Fitting an antibody Fv to a DUF2795 protein from Methanoculleus

A glycine sits in the last helix of the site, leaving a spot with no side chain between an isoleucine and a methionine. It belongs to the target, a DUF2795 domain-containing protein from Methanoculleus, possibly represented here by a single domain. Every structure and effect below is predicted, and none rests on a binding measurement.

Target sequence: MEVIETALPTAMTNSRIHEYLREAPYPATRQALVDRARKTGAPGDILRALERLPERLYASPDAVIETIGMLV

Starting Fv: VH: EVQLVESGGGLVQPGGSLRLSCAASGFTISDYAIHWVRQAPGKGLEWVAYIDLDGGSISYADSVKGRFTISADTSKNTAYLQMNSLRAEDTAVYYCARDLSEFLRLFAYWGQGTLVTVSS VL: DIQMTQSPSSLSASVGDRVTITCRASQSIYSFLAWYQQKPGKAPKLLIYSASNLQSGVPSRFSGSRSGTDFTLTISSLQPEDFATYYCQQGLWFSSRPTFGQGTKVEIK

In silico complex, binder last:
């Protein structure tokens, strides 16, 4: 099965991910982050990353992004 | 055990074409992005392209865009790099590599590389 | 693209020396940084992922740290098998194509 070529996605800047995280009710739970990102139309890769977050309260968008960088 | 094995390198004249293969074992290529990274003799590492079947995306370095095409065959668990309009500066060892995870474009697994020489 | 500026480009050191190699990112990459070791004729080997996590099977004399956009690889006591070239690489999955530093060759003094 061959993979179709797709248009290359424009690289998302750190500010774009912040747009999807900004409106969550910080300190925020994982579910609140997922619900808010879904409502604002976040891409699938961002939603999957948020769904993998440990259950804890997140103080800020930067705390969320740093935690994603520790997921293996 | 995760393994990546490149093949298809060789000597080719400028303007020629070559297809590289990256045979994967120990994981399913539809679950992880596969990257090509090259290294010219005596030089550093340069990222070339990736294919992410799960995410449905492909990306190329500007230096190869329009000339190289990455693809995959899931039935053979193999990724490919079709290289057209080859130039002397494309001479390098070509490695395939796998992401550490979906969210970490950091490469835990590398093949041993295949040499491409573009020379008159 | 995110530029990774690695220094020094080469260094000479003796067995037992403490070696420090640095990388600076041109913009925030959070902790999405790897360090690789490469010996002649071989593929790169992952040493450190996510700035400071030691990859399985890598000796504990290797460590990584971050201060803002500055990243450091440290070898606490250089061993004969550590003479190699080292690369940093950013892997910010949502923002940019992967990019590598230019490399640091560690040679026998």
């Amino acid at each position: 099965m061959e993979v179709i070529e797709t248009a290359l996605p424009t690289a998302m800047t750190n500010s774009r991910i912040h747009e999807y995280l900004r409106e969550a009710p910080y300190p925020a739970t994982r579910q609140a982050l997922v619900d808010r990102a879904r409502k604002t139309g976040a891409p699938g890769d961002i939603l999957r990353a948020l769904e993998r977050l440990p259950e804890r309260l997140y103080a800020s968008p930067d705390a969320v992004i740093e935690t994603i960088g520790m997921l293996v | 055990e995760v393994q990546l094995v490149e093949s298809g390198g060789g000597l080719v004249q400028p303007g020629g074409s070559l297809r590289l293969s990256c045979a994967a074992s120990g994981f399913t290529i539809s679950d992880y992005a596969i990257h090509w990274v090259r290294q010219a003799p005596g030089k550093g590492l340069e990222w070339v392209a990736y294919i992410d079947l799960d995410g449905g995306s492909i990306s190329y370095a500007d230096s190869v865009k329009g000339r190289f095409t990455i693809s995959a065959d899931t039935s053979k668990n193999t990724a490919y790099l079709q290289m057209n309009s080859l130039r002397a500066e494309d001479t390098a060892v070509y490695y395939c590599a796998r992401d550490l995870s979906e969210f970490l474009r950091l490469f835990a697994y590398w093949g041993q590389g295949t040499l491409v020489t573009v020379s008159s | 693209d995110i530029q990774m500026t690695q220094s020094p480009s080469s260094l000479s050191a003796s067995v037992g020396d403490r070696v420090t190699i640095t990388c600076r990112a041109s913009q925030s990459i959070y902790s999405f940084l790897a360090w690789y070791q490469q010996k002649p004729g071989k593929a790169p080997k992952l040493l450190i992922y996510s700035a400071s996590n030691l990859q399985s099977g890598v000796p504990s004399r290797f460590s990584g740290s971050r201060s803002g956009t500055d990243f450091t690889l440290t070898i606490s006591s250089l061993q004969p098998e550590d003479f190699a070239t080292y690369y940093c690489q950013q892997g910010l999955w949502f923002s940019s194509r992967p990019t590598f530093g230019q490399g640091t060759k560690v040679e026998i003094k």

Antibody residues are marked HC (heavy chain) or LC (light chain), and unmarked residues belong to the target. Numbering is sequential along each chain. Each design is built on and compared with the baseline, the best design so far.

Design 1. HC phenylalanine 103 to alanine removes a CDR-H3 ring that rests against target Arg48, Ala49, Arg52 and Ile68. Compared with the baseline, the replacement produces looser predicted binding, and the antibody cannot be placed reliably. A methyl group probably cannot cover the nonpolar surface offered by these residues, including the arginine stems.

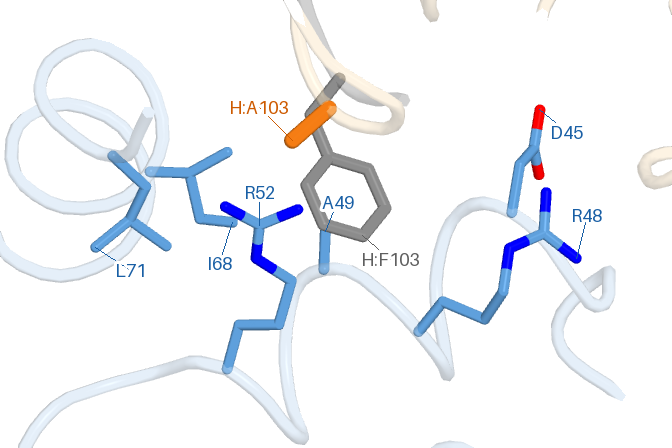
HC phenylalanine 103 to alanine near target Arg48, Ala49, Arg52 and Ile68, with the old side chain gray, the new one orange and the target blue. These views use one predicted model apiece and draw its polar contacts as dashes; the discussion ignores those that don't recur across predictions.

Design 2. HC glycine 56 to serine alters a CDR-H2 position with no lasting target contact. Predicted binding moves neither up nor down to any real degree. The serine's backbone hydrogen-bonds to that of Ile4, and HC Leu53 meets Met1, but these contacts with the target's N-terminus seem to add little. The glycine stays.

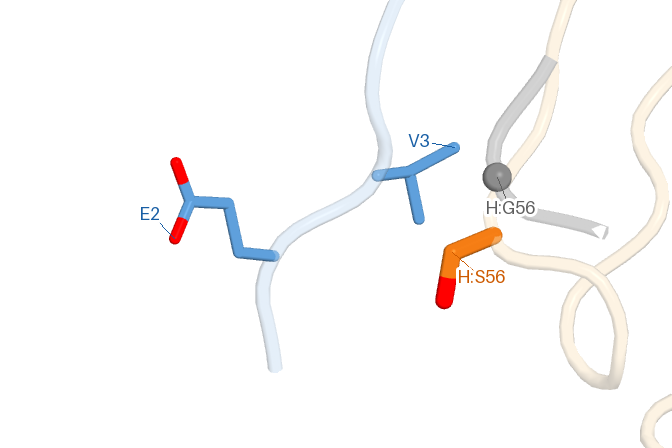
HC glycine 56 to serine, with target Glu2 and Val3.

Design 3. LC asparagine 53 to arginine lengthens a CDR-L2 side chain that only grazes Met70. The model estimates that this boosts binding. The arginine also just grazes Met70, so its own contacts do not explain the gain. Elsewhere, HC Asp54 forms a salt bridge with Arg48 and LC Phe32 reaches Ile68, suggesting an indirect effect. LC Arg53 enters the baseline.

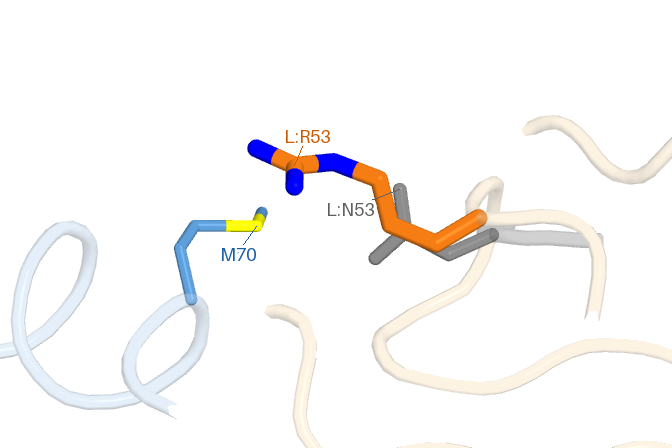
LC asparagine 53 to arginine, with target Met70.

Design 4. LC serine 50 to tyrosine enlarges a CDR-L2 residue that hydrogen-bonds to the Gly69 backbone and touches Met70. Once tyrosine is in the sequence, expected affinity is lower. It lies against Gly69 and Met70 and bonds to the Glu66 backbone instead. HC Glu102 gains a salt bridge with Arg52, but HC Asp54 loses Arg48, and HC Ser101 loses Leu71 and Val72. The ring may be too bulky for this close approach.

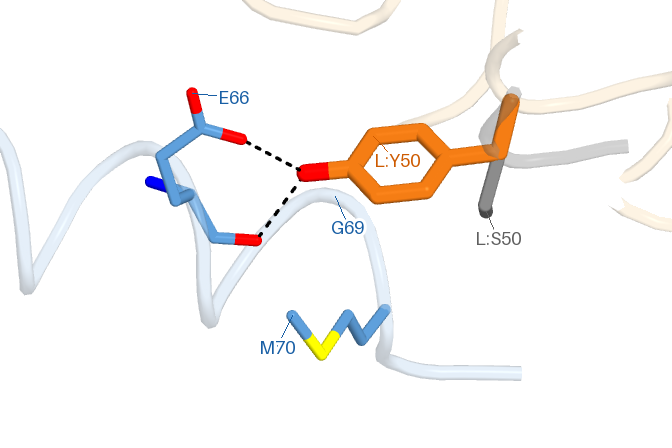
LC serine 50 to tyrosine, with target Glu66, Gly69 and Met70.

Design 5. LC tyrosine 49 to asparagine shortens a framework residue that leans on the target's terminal Val72. Relative to the baseline, this seems to disfavor the modelled complex. Asparagine makes no stable contact. Although HC Ala72 gains a backbone bond to Ile4, HC Ser101 lets go of Val72, HC Phe103 of Arg48 and LC Phe32 of Ile68. The tyrosine ring likely helps seat the end of the target chain.

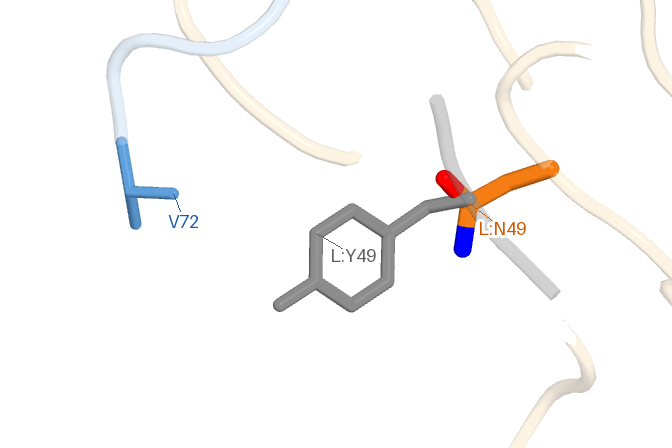
LC tyrosine 49 to asparagine, with target Val72.

Design 6. HC tyrosine 50 to asparagine is paired with HC glycine 56 to tyrosine. In the baseline, the former brushes Ala11 and the latter Leu8 and Pro9. Together the replacements produce looser predicted binding. HC Asn50 finds no regular partner, HC Tyr56 only skims Leu8, HC Ile51 leaves Leu8, and HC Ile58 loses a backbone bond to Ala11. CDR-H2 may fit the N-terminal stretch less well, though neither replacement can be singled out.

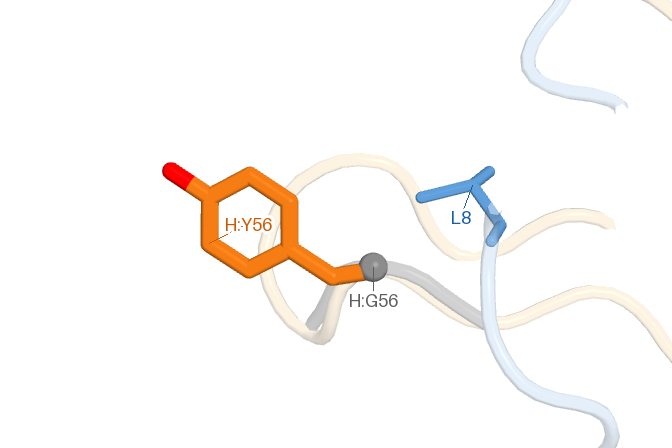
HC glycine 56 to tyrosine, with target Leu8.

Design 7. HC leucine 53 to isoleucine accompanies LC phenylalanine 32 to isoleucine. The leucine contacts Glu5, while the CDR-L1 ring covers Ile65, Ile68 and Gly69. Predicted binding moves sharply downward. HC Ile53 merely grazes Leu8, and LC Ile32 keeps only Gly69. The HC Asp54 salt bridge and the HC Ser101 bond to Leu71 disappear. Lost hydrophobic cover on the helix is a plausible cause, but the pairing leaves it unproven.

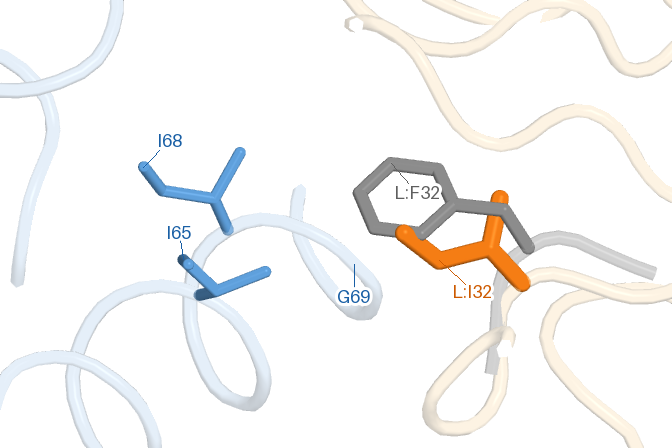
LC phenylalanine 32 to isoleucine, with target Ile65, Ile68 and Gly69.

Design 8. HC serine 57 to threonine adds a methyl group to a CDR-H2 residue lying against Ala11. The model estimates essentially no change in binding. Threonine keeps the same contact, and its methyl apparently finds nothing useful to fill. The serine is retained.

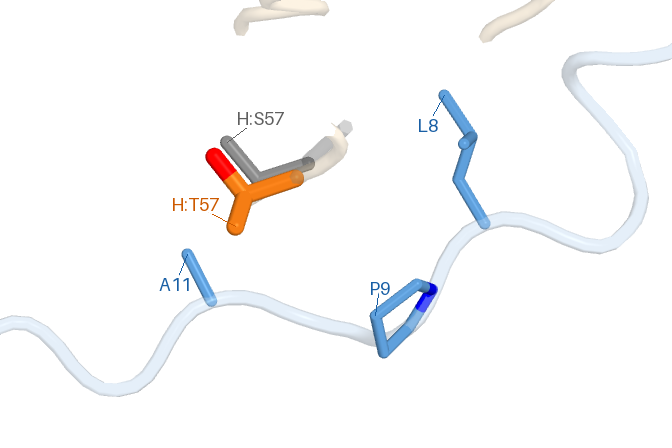
HC serine 57 to threonine, with target Leu8, Pro9 and Ala11.

Design 9. LC tyrosine 49 to lysine puts a flexible, charged chain in place of the ring beside Val72. With lysine present, expected affinity is lower. It has no consistent target contact, HC Ser101 loses Leu71 and Val72, and LC Phe32 loses Ile68. As with asparagine, the likely deficit is a broad nonpolar face for the valine.

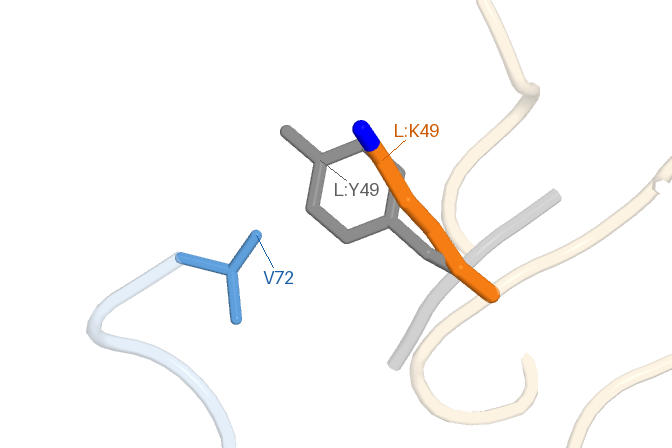
LC tyrosine 49 to lysine, with target Val72.

Design 10. HC phenylalanine 103 to isoleucine comes with LC tyrosine 30 to serine. The phenylalanine now spans Arg48, Ala49, Arg52, Ile68 and Leu71. The CDR-L1 tyrosine hydrogen-bonds to His18 and Asp62 and lies along Asp62, Ile65 and Glu66. The pair seems to strongly disfavor the modelled complex, and no dependable binding arrangement emerges. Removing both rings probably strips away too much buried surface, though their shares cannot be separated.

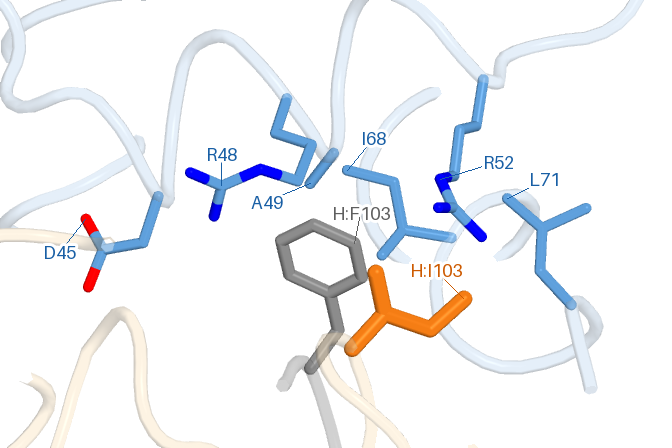
HC phenylalanine 103 to isoleucine, with target Arg48, Ala49, Arg52, Ile68 and Leu71.

Design 11. HC leucine 104 to arginine brings charge to a CDR-H3 position resting on Gly69. It produces looser predicted binding than the baseline. Arginine keeps that contact and adds a hydrogen bond to the Leu71 backbone, but HC Asp54 loses Arg48 and HC Ser101 loses Val72. The new bond may not repay the cost of fitting a long, charged group here.

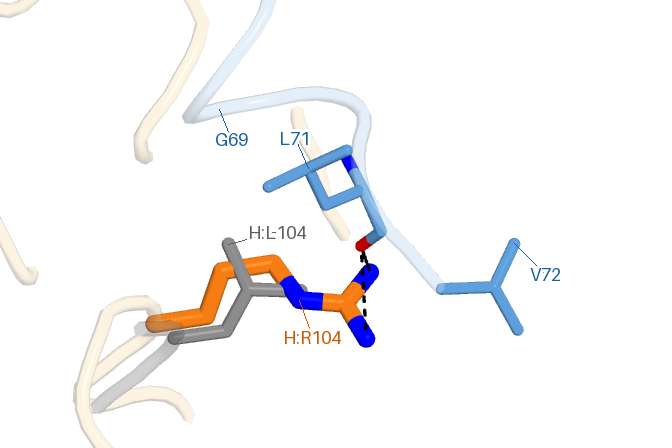
HC leucine 104 to arginine, with target Gly69, Leu71 and Val72.

Design 12. HC phenylalanine 103 to leucine offers an aliphatic side chain to the patch formed by Arg48, Ala49, Arg52, Ile68 and Leu71. Predicted binding falls steeply, and the antibody's position is again uncertain. Taken with the alanine result, this suggests that hydrophobicity alone is insufficient and that the patch needs the ring's size and flat shape.

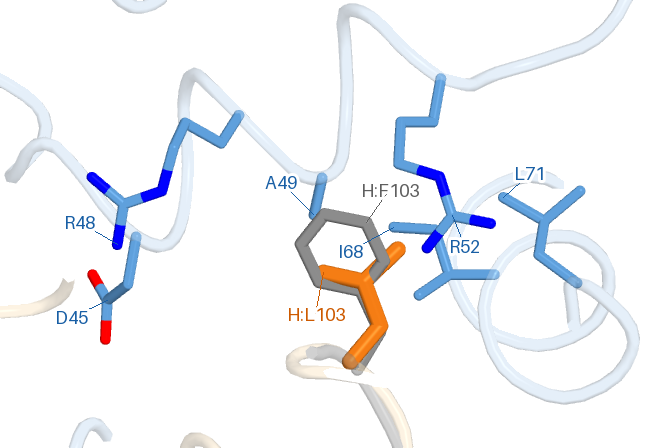
HC phenylalanine 103 to leucine, with target Arg48, Ala49, Arg52, Ile68 and Leu71.

Design 13. LC serine 31 to lysine replaces a CDR-L1 hydroxyl that hydrogen-bonds to Glu66. The model estimates that this diminishes binding. Lysine lies against Glu66 and Met70 but forms no salt bridge. Its charge may therefore be partly buried without compensation.

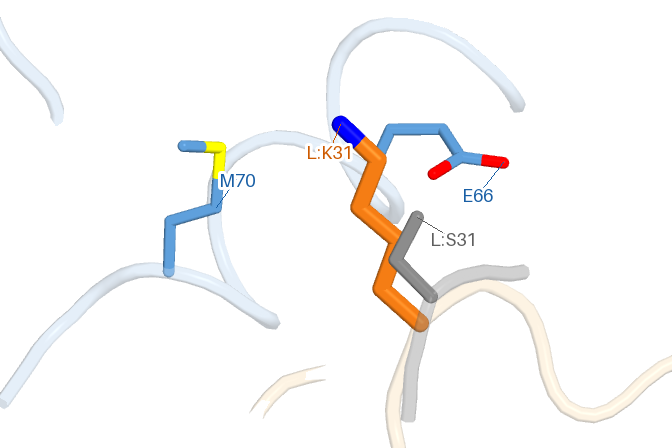
LC serine 31 to lysine, with target Glu66 and Met70.

Design 14. HC glycine 56 to arginine is combined with LC tryptophan 93 to phenylalanine. The glycine skims Leu8 and Pro9, and the CDR-L3 tryptophan nestles among Asp45, Ile46, Ala49 and Ile68. With both in the sequence, expected affinity is lower. The arginine skims the same residues, and HC Glu102 gains a salt bridge with Arg52. The phenylalanine keeps Ala49 and Ile68 and meets Ile17, but gives up Asp45 and Ile46. The smaller ring may underfill this space, although the arginine could also contribute.

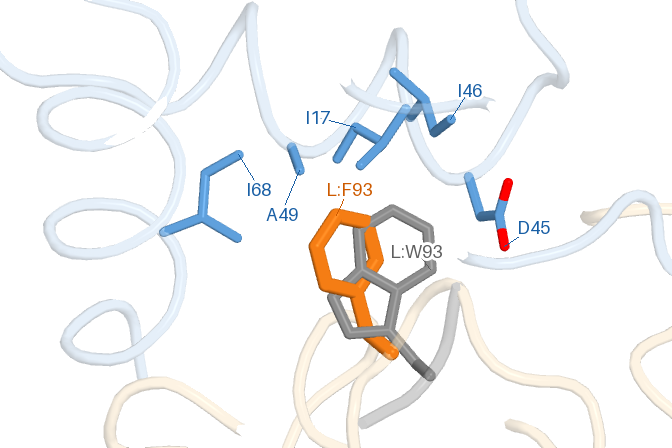
LC tryptophan 93 to phenylalanine, with target Ile17, Asp45, Ile46, Ala49 and Ile68.

Design 15. HC glycine 55 to valine is paired with LC phenylalanine 94 to histidine. The glycine has no settled contact, while the CDR-L3 phenylalanine touches Ile17 and Ile65. The pair seems to favor the modelled complex, and the pose shifts. HC Val55 meets Asp45. LC His94 touches Ile17 and Ile46, hydrogen-bonds to Asp45 and forms a backbone bond with Arg16. CDR-H2 trades contacts at Leu8 and Pro9 for Val3 and Ile4. A ring that can also bond to aspartate plausibly suits this partly polar spot, but the credit cannot be divided. Both replacements enter the baseline.

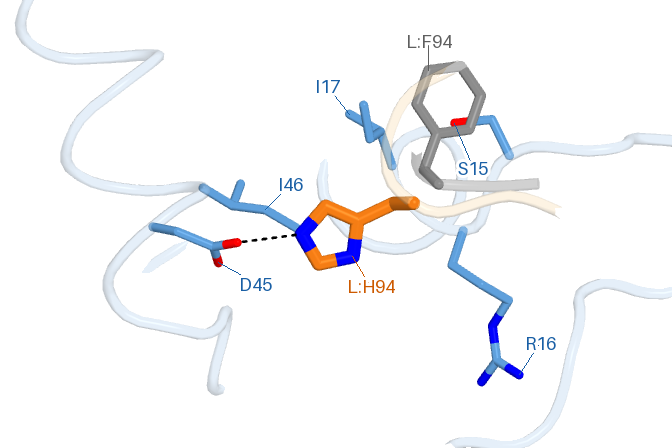
LC phenylalanine 94 to histidine, with the old binder overlaid on the new pose and target Ser15, Arg16, Ile17, Asp45 and Ile46 shown.

Design 16. LC serine 31 to valine exchanges the hydroxyl bonded to Glu66 for a small, branched hydrophobic group. The replacement produces tighter predicted binding. Valine sits against Gly69 and Met70. Since valine and lysine both forfeit the hydrogen bond, the difference probably lies in valine's compact, uncharged fit. It is carried forward.

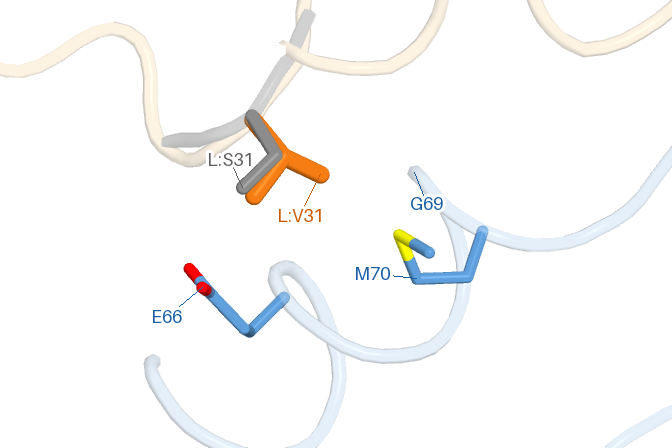
LC serine 31 to valine, with target Glu66, Gly69 and Met70.

Design 16 is the best overall, carrying HC Val55, LC Val31, LC Arg53 and LC His94. It is predicted to bind far better than the starting Fv, and its interface is modelled with confidence.

Final Fv: VH: EVQLVESGGGLVQPGGSLRLSCAASGFTISDYAIHWVRQAPGKGLEWVAYIDLDVGSISYADSVKGRFTISADTSKNTAYLQMNSLRAEDTAVYYCARDLSEFLRLFAYWGQGTLVTVSS VL: DIQMTQSPSSLSASVGDRVTITCRASQSIYVFLAWYQQKPGKAPKLLIYSASRLQSGVPSRFSGSRSGTDFTLTISSLQPEDFATYYCQQGLWHSSRPTFGQGTKVEIK

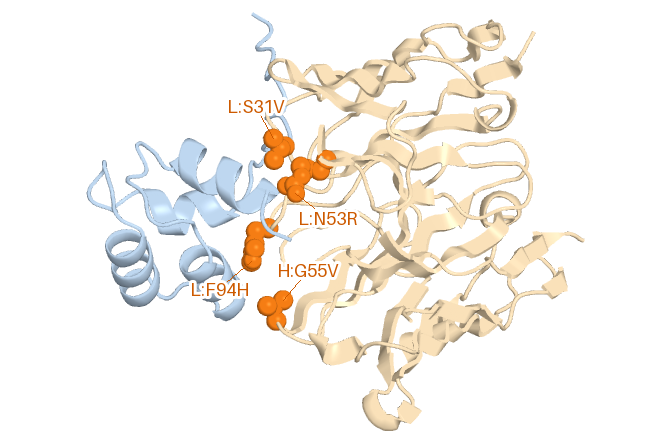
The final complex, with the target pale blue, the binder pale orange and side chains that differ from the start as orange spheres.

The predictions favor aromatic cover for this target's nonpolar patches. The clearest cases are HC Phe103 against Arg48, Ala49, Arg52 and Leu71, and LC Tyr49 against Val72. LC Tyr30, LC Phe32 and LC Trp93 also appear worth keeping around Ile65 and Ile68, although each was replaced only as part of a pair.

Around Gly69 and Met70, the predictions favor modest, uncharged side chains: LC Val31, LC Ser50 with its bond to the target backbone, and HC Leu104. Bulk at LC 50 and long positive side chains at LC 31 or HC 104 are best avoided, though arginine is favored at LC 53.

Polar partners complete the modelled interface, with HC Asp54 and HC Glu102 at Arg48, LC Arg66 at Glu66, and LC His94, introduced together with HC Val55, at Asp45. Small replacements at HC 56 and HC 57, facing the target's N-terminal stretch, offer little predicted gain.